# Nanobody substitutions against a cytoplasmic protein from Enterobacterales

A cysteine sits in a loop on this target, a cytoplasmic protein from Enterobacterales (possibly a single domain of it). Around it, several strand residues and two helical glutamates completed the site facing the starting nanobody. All structures and effects on binding were computed, and none was measured.

Target sequence: MNIWLVSWQTDAGSNTYEYHALLKGTDCALAEPACERMGTTWWPEAQPVSSEGCYWQFTRGQVWLKSLFLLDGQQGKTLSDLGVFDEWTISGTPDAPVICDNGGSRWEDHRN

Starting nanobody: EVQLVESGGGLVQAGGSLRLSCVASGITIRNYVMAWYRQPPGNERDWVATILRSYAKYADSVKGRFTVSRDNAKNTLYLQMNSLEPEDTATYYCWDFNNNIWGQGTLVTVSS

Predicted complex (target, then binder):
């Protein structure tokens, strides 16, 4: 089981917000496709107007991926044990990654 | 203090190649989203390429000709530019999405 710390920044109106979460999965090849899926679905009612790799512009704001840290076993356990990060399990394929929480809800279902 | 220093720019004939470097200090770039942008004379900065670990994306105008890479041991981001065209003439900048820091830029001039 691989664990990553993923960090995002988003601006909407005058508000700037950082989001940090744990991604978990057995297939390392899915981490980057999953991040792209998360970025493009950051606001589910809209499509990105443009993108610059890991940066997506929407009409309501913008979001970009800042970093993706692959954690070792001790780091992953330590950060998970803090209980302050959302945890997402990644699965599926590079063309169709699936991102779910522990309750089975999809990433997209949490976006509003 | 975080600093990014670009180098490797110069004058090159159309059809030639050039390799740009961006040396980072004050951060370890391994896990951060890094990018190249360019500013043609008298124009705004344009996105060129973005890299996150092994994931790279390119502007349509440079796909197949430019390659972004990094050497984590040297904490250095590279841009390999092949099949250069006069339209590639610009000051090239590296960008750190985590710290929102630009380098000072390196000038590339492509003569016909």
């Amino acid at each position: 089981m691989n664990i990553w710390l993923v960090s995002w920044q988003t601006d909407a109106g005058s508000n700037t917000y950082e989001y940090h979460a744990l991604l978990k999965g057995t297939d390392c090849a899915l981490a980057e496709p999953a991040c792209e899926r998360m970025g493009t679905t950051w606001w589910p009612e809209a499509q990105p107007v443009s993108s610059e790799g890991c940066y997506w512009q929407f009409t309501r704001g913008q979001v970009w991926l800042k970093s993706l840290f692959l954690l070792d076993g001790q780091q992953g356990k330590t950060l998970s044990d803090l209980g302050v990060f959302d945890e997402w399990t990644i699965s599926g394929t590079p063309d169709a990654p699936v991102i779910c929480d522990n309750g089975g809800s999809r990433w997209e279902d949490h976006r509003n | 203090e975080v600093q990014l220093v670009e180098s490797g720019g110069g004058l090159v004939q159309a059809g030639g190649s050039l390799r740009l470097s961006c040396v980072a200090s004050g951060i370890t770039i391994r896990n951060y989203v890094m990018a190249w942008y360019r500013q043609p004379p008298g124009n705004e900065r344009d996105w060129v390429a973005t890299i996150l670990r092994s994931y790279a994306k390119y502007a349509d105008s440079v796909k197949g000709r430019f390659t972004v890479s990094r050497d984590n041991a040297k904490n250095t981001l590279y841009l390999q530019m092949n099949s250069l065209e006069p339209e590639d003439t610009a000051t090239y900048y590296c960008w750190d999405f985590n710290n929102n820091i630009w380098g000072q830029g390196t000038l590339v001039t492509v003569s016909s």

Numbering runs sequentially along each chain, without an antibody scheme. The nanobody's CDR1 and CDR3 loops lay along the target strand from Trp64 to Leu70. CDR2 faced target Glu32 and Glu36 and, with the framework, covered the target loop from Glu52 to Cys54. Each round was compared with the template, the best design up to that point. All substitutions were in the binder.

## Round 1: S54R

Ser54 in CDR2 hydrogen-bonded through its backbone to target Glu32. Arginine here was predicted to weaken binding sharply, and no reliable pose emerged. Although its charge complements glutamate, the long side chain may not have fitted beside the helix.

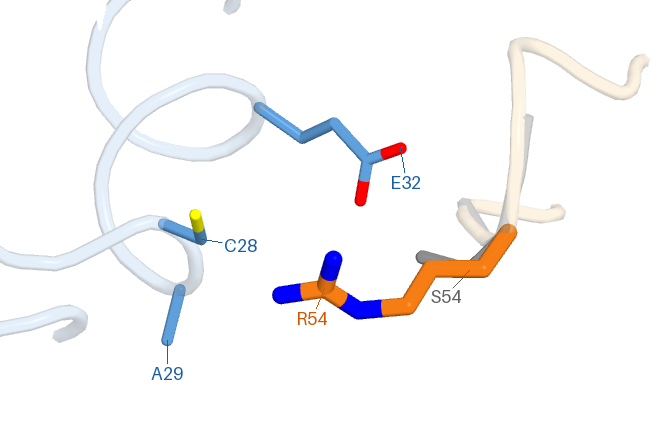
S54R overlaid on the template pose near target Cys28, Ala29 and Glu32, with the old side chain gray, the new one orange and target residues blue. Throughout, dashed lines are the polar contacts of just the one model drawn; the text counts only contacts that most of the models share.

## Round 2: Y55V

Tyr55 in CDR2 rested against target Glu32 and hydrogen-bonded to Glu36. The valine variant came out far behind in the prediction and could not be placed with confidence. Valine is shorter and branches close to the backbone, which may have suited this loop poorly.

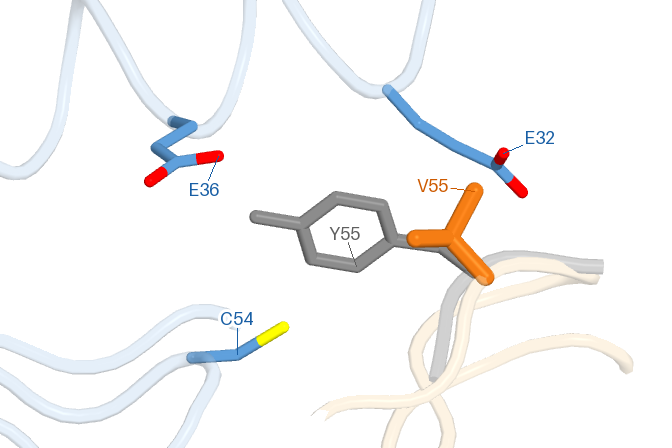
Y55V overlaid on the template pose beside target Glu32, Glu36 and Cys54.

## Round 3: N98A

Asn98 in CDR3 leaned on target Lys66 and made a backbone hydrogen bond to it. With alanine, predicted binding was stronger, and the variant became the template. Ala98 still touched Lys66, but the hydrogen bond disappeared, as did that from binder Ser54 to target Glu32. These losses did not explain the gain; perhaps a small side chain sat more easily here.

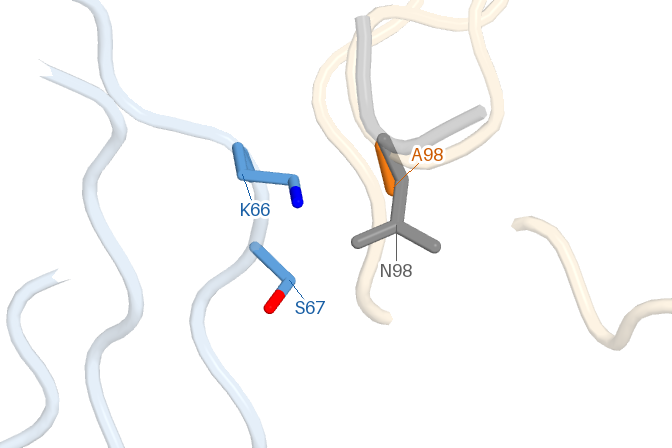
N98A beside target Lys66 and Ser67.

## Round 4: L52F/S54L

In CDR2, Leu52 nestled among target Glu32, Cys54, Leu65 and Leu68, while Ser54 now only grazed Glu32. Enlarging both was predicted to destabilize the complex severely, leaving no dependable pose. Crowding was plausible, but the pair did not reveal which substitution was responsible.

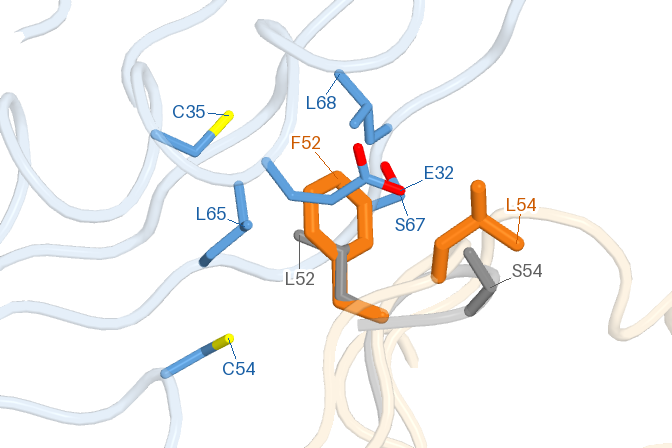
L52F/S54L overlaid on the template pose among target Glu32, Cys35, Cys54, Leu65, Ser67 and Leu68.

## Round 5: K57S

Lys57 in CDR2 formed a salt bridge with target Glu36 and lay against Gly53. The serine variant was predicted to bind far more weakly, and its placement was uncertain. Short and uncharged, serine presumably could replace neither contact.

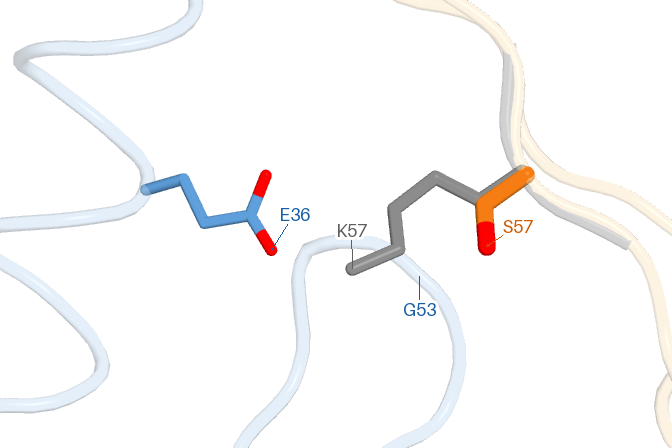
K57S overlaid on the template pose near target Glu36 and Gly53.

## Round 6: Y32S/L52R

Tyr32 in CDR1 contacted target Ser67 and Phe69, and Leu52 occupied the hollow beside target Cys54 and Leu65. Together the substitutions came out far behind in the prediction, without a trustworthy pose. Burying arginine in a mostly nonpolar hollow would be costly, though its effect could not be separated from that of Y32S.

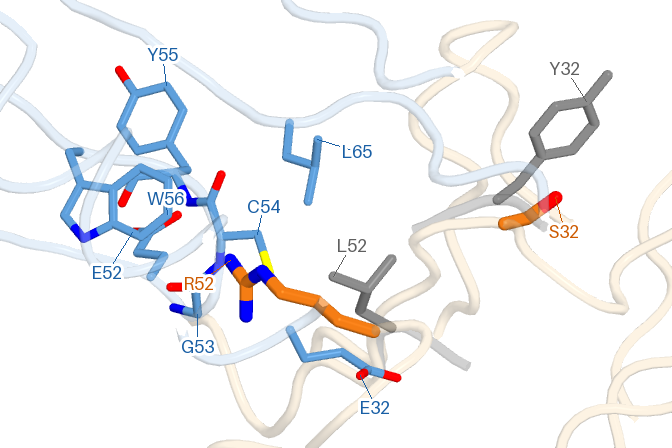
Y32S/L52R overlaid on the template pose with target Glu32, Glu52, Gly53, Cys54, Tyr55, Trp56 and Leu65.

## Round 7: Y55V

Valine was tried again, now alongside Ala98, in place of the tyrosine that touched target Glu32 and Glu36. Predicted binding was again much weaker, though this time a pose was obtained. Val55 touched Glu32 and hydrogen-bonded to it through the backbone, and binder Arg53 and Ser54 also gained bonds to that glutamate. The Glu36 bond was gone, and the added bonds did not translate into a better prediction.

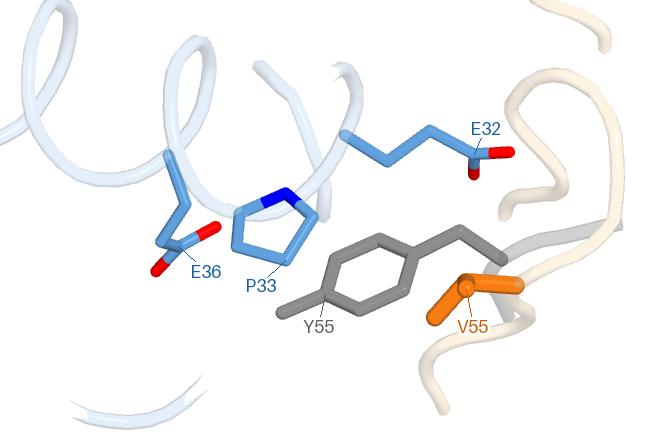
Y55V beside target Glu32, Pro33 and Glu36.

## Round 8: Y55P

Proline next replaced binder Tyr55, the contact to both helical glutamates. It was predicted to weaken binding greatly, and no convincing pose was found. Proline restricts the backbone and lacks an amide hydrogen, so it may have disturbed the turn facing target Glu32.

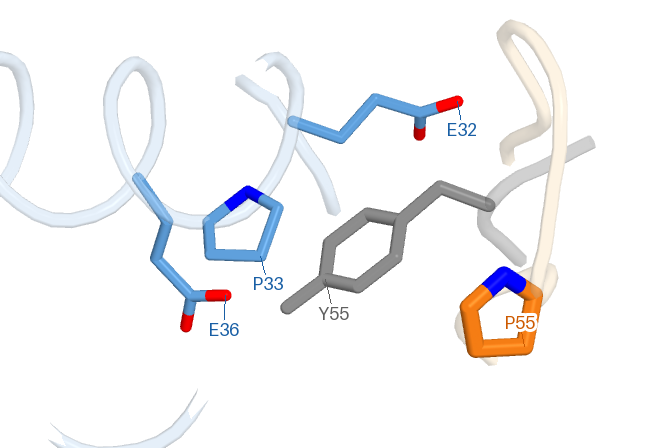
Y55P overlaid on the template pose beside target Glu32, Pro33 and Glu36.

## Round 9: S54T/Y55F

Binder Ser54 brushed target Glu32, and Tyr55 offered its hydroxyl to target Glu36. This conservative pair left predicted binding about the same, and the template was kept. Thr54 bonded to Glu32 through backbone and side chain, Phe55 rested on it, and the backbones of Phe55 and Arg53 bonded to it too. These gains may have balanced the loss of the Glu36 bond and of binder Leu52's contact with target Cys54.

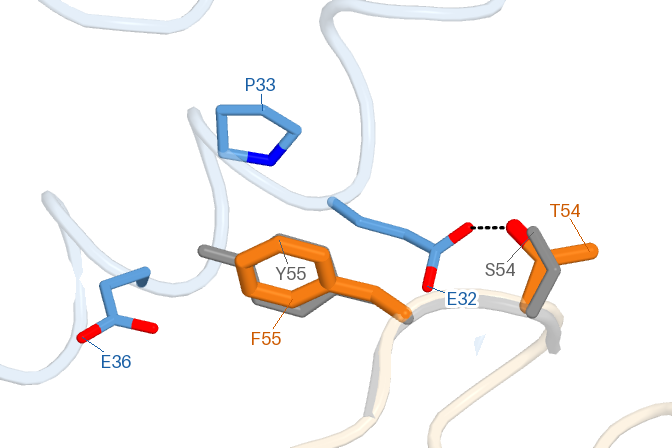
S54T/Y55F beside target Glu32, Pro33 and Glu36.

## Round 10: S54Q/K57R

Ser54 lay at the edge of target Glu32, and Lys57 paired with target Glu36. The double variant was predicted to bind much more weakly. Arg57 preserved the salt bridge and the contact with target Gly53, while Gln54 found no lasting partner. Suspicion fell on the longer residue at 54, but neither substitution was tested alone.

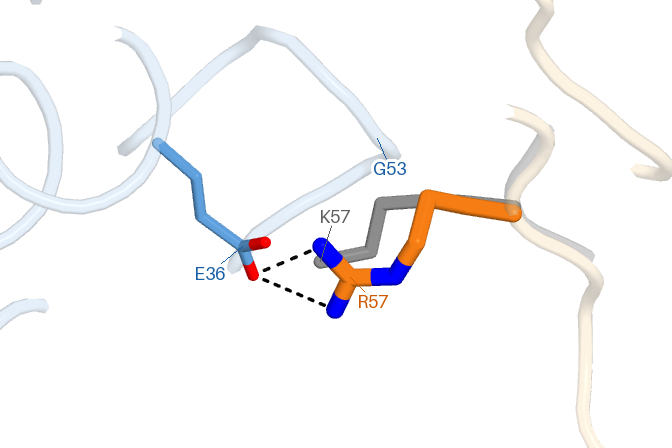
K57R beside target Glu36 and Gly53.

## Round 11: L52F

Phenylalanine alone now replaced binder Leu52, which touched target Glu32, Cys54, Leu65 and Leu68. The prediction put it far behind, with no settled pose. This substitution was thus sufficient for a loss like that of round 4, suggesting that the hollow required leucine's size and shape as well as its hydrophobicity.

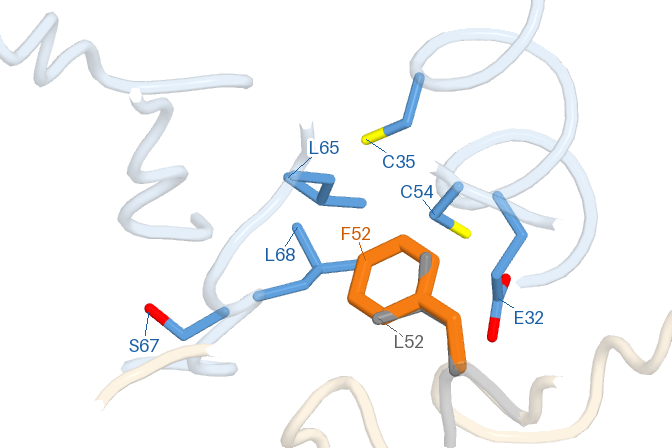
L52F overlaid on the template pose among target Glu32, Cys35, Cys54, Leu65, Ser67 and Leu68.

## Round 12: Y55N

Asparagine replaced the binder tyrosine spanning target Glu32 and Glu36. Predicted binding was essentially unchanged, and the template stayed. Asn55 touched Glu32 and made a backbone bond to it, binder Ser54 bonded to it as well, and binder Thr50 regained a bond to the backbone of target Glu52.

Neither the ring nor the Glu36 hydrogen bond was therefore essential. Since valine made similar contacts, the difference may lie in backbone preference: asparagine readily adopts turn conformations that valine and proline resist.

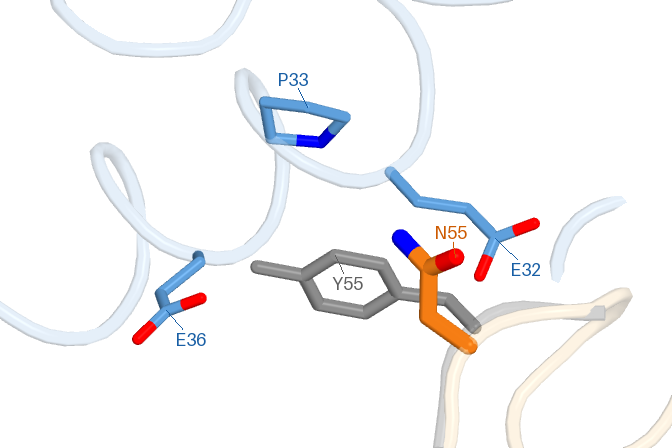
Y55N beside target Glu32, Pro33 and Glu36.

## Round 13: Y32N

Tyr32 in CDR1 lay against target Ser67 and Phe69. Asparagine came out ahead in the prediction and was carried forward with Ala98. Asn32 only skimmed target Lys66 and Ser67, but hydrogen bonds appeared elsewhere, from binder Thr50 to the backbone of target Glu52 and from the backbones of binder Ser54 and Tyr55 to target Glu32. Removing the ring may have let CDR2 seat better.

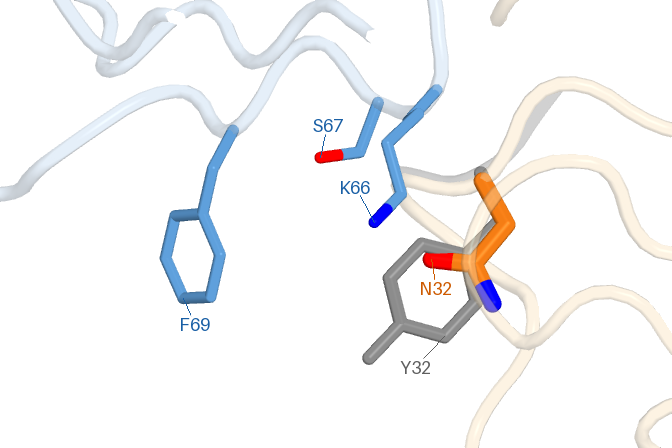
Y32N near target Lys66, Ser67 and Phe69.

## Round 14: K57S

Serine was retried on the new template, where Lys57 still met target Glu36 and Gly53. Once more it was predicted to destabilize the complex greatly, and the pose was unreliable. The repeat supported a need for a long, positive side chain opposite Glu36.

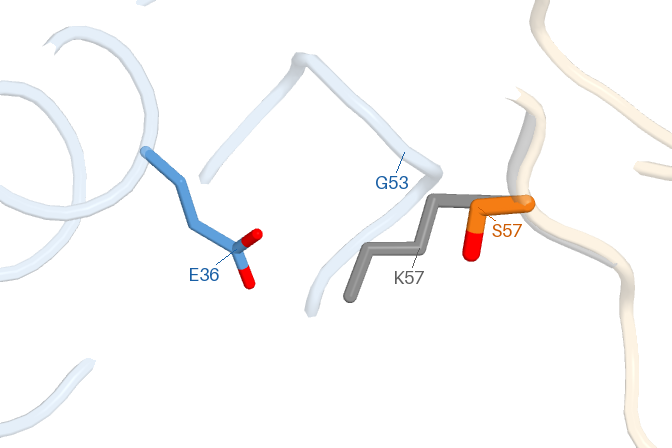
K57S overlaid on the template pose near target Glu36 and Gly53.

## Round 15: V33A

Val33 in CDR1 contacted target Cys54, Leu65 and Lys66, and paired backbone to backbone with Lys66. The alanine variant was predicted to bind more tightly and became the template. Ala33 kept the backbone bond and the contacts with Cys54 and Leu65, while binder Phe97 recovered a backbone bond to target Trp64. The smaller side chain may have eased the approach to the strand.

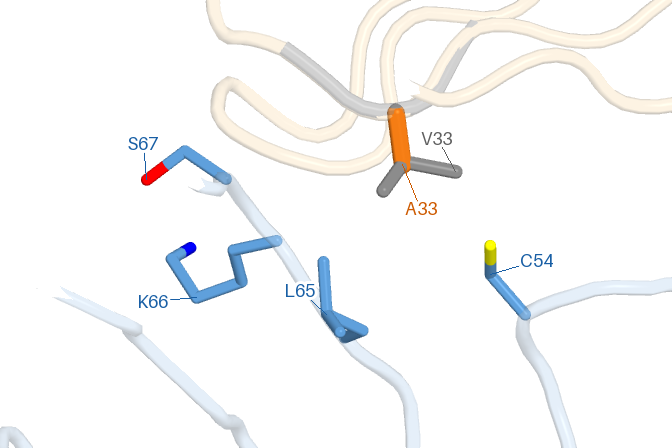
V33A beside target Cys54, Leu65, Lys66 and Ser67.

## Round 16: T50E

Thr50 in CDR2 hydrogen-bonded to the backbone of target Glu52 and lay over Gly53 and Cys54. With glutamate, predicted binding was far weaker and no credible pose remained. A longer, negative side chain probably crowded this loop and may have been repelled by Glu52.

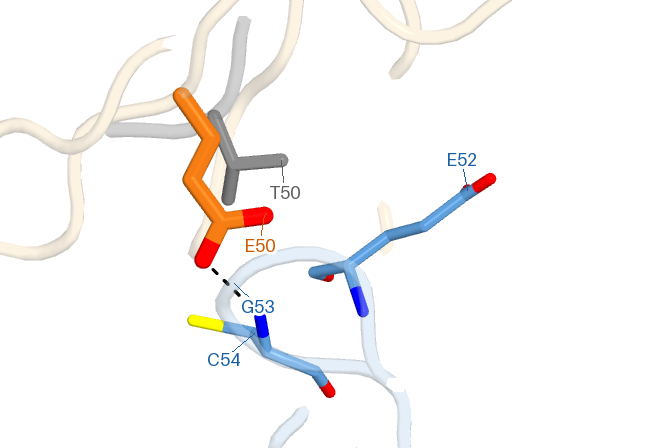
T50E beside target Glu52, Gly53 and Cys54.

## Round 17: Y55W/N100I

Binder Tyr55 engaged target Glu32 and Glu36, while Asn100 in CDR3 had only marginal contact with target Gln9, Trp64 and Lys66. The pair was predicted to strengthen binding, and both entered the template. Trp55 kept the backbone bond to Glu32 and spread across target Glu32, Glu36, Gly53 and Cys54. Ile100 settled against Trp64, though binder Ala33 lost touch with target Leu65. Added packing at either position could explain the gain, and their shares remained unknown.

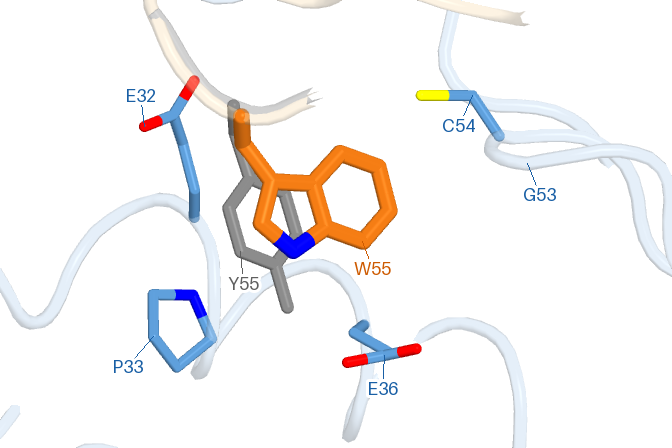
Y55W among target Glu32, Pro33, Glu36, Gly53 and Cys54.

## Round 18: N31L

Asn31 in CDR1 paired its backbone with target Leu68 and touched Phe69. Leucine came out far behind in the prediction, despite keeping both contacts. Binder Arg53 gained a salt bridge with target Glu32 but lost its bonds to the Leu68 backbone and, through its own backbone, to Glu32. Trp55 also lost its Glu32 bond. The cost may have come from unsettling neighboring CDR2.

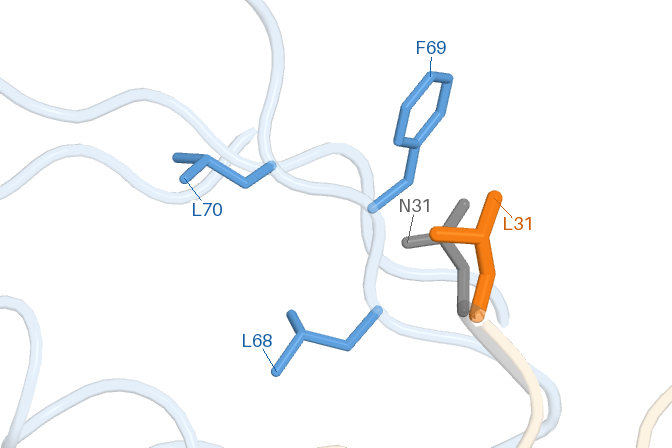
N31L beside target Leu68, Phe69 and Leu70.

## Round 19: A98I

Ala98 in CDR3 rested on target Lys66. Isoleucine was predicted to weaken binding substantially. It reached target Ser67 as well, but binder Phe97 lost its contact with target Tyr55 and its bond to Trp64, touching Cys54 instead, and Ile100 came off Trp64. The added bulk apparently displaced CDR3, consistent with alanine's advantage over asparagine.

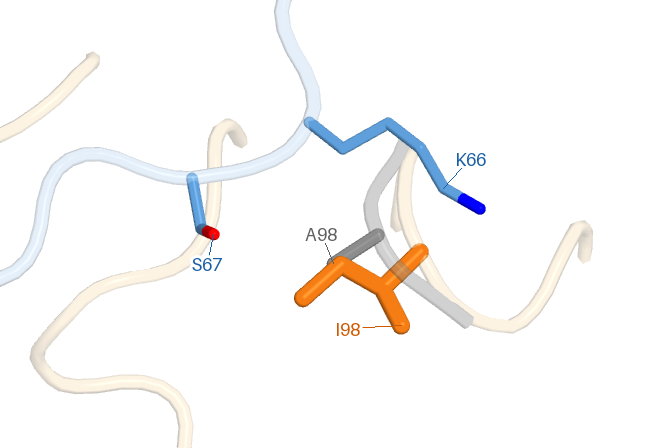
A98I beside target Lys66 and Ser67.

## The resulting design and what the target wants

The best design was the round 17 template, carrying Y32N/V33A/Y55W/N98A/N100I. It came out far ahead of the starting nanobody in the prediction, with a confidently modelled interface.

Final nanobody: EVQLVESGGGLVQAGGSLRLSCVASGITIRNNAMAWYRQPPGNERDWVATILRSWAKYADSVKGRFTVSRDNAKNTLYLQMNSLEPEDTATYYCWDFANIIWGQGTLVTVSS

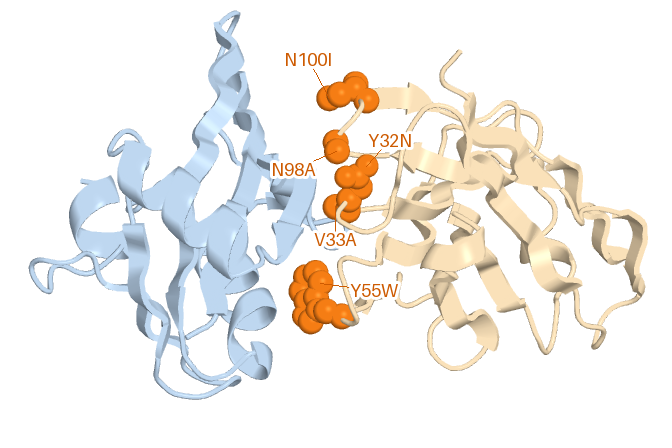
The final complex, with the target pale blue, the binder pale orange and side chains that differ from the start as orange spheres.

Along the target strand, the predictions favored backbone pairing from binder Asn31 and Ala33 to Leu68 and Lys66, with small side chains at 33 and 98 and asparagine over tyrosine at 32. Binder Phe97 and Ile100 covered target Trp64, and framework Tyr37 and Trp47 met target Glu52, although only position 100 among these was varied.

In CDR2, the predictions favored compact, neutral Thr50 over the target loop, Leu52 in the nonpolar hollow and positive Lys57 opposite target Glu36. Target Glu32 took backbone hydrogen bonds from binder positions 53 to 55, with a small hydroxyl-bearing residue at 54. Position 55 accepted aromatics or asparagine, and tryptophan packed most broadly.

The predictions argued against leucine at 31, glutamate at 50, larger residues at 52, long side chains at 54, valine or proline at 55, serine at 57 and bulk at 98. Extra contacts at one position were a poor guide when neighboring residues lost theirs.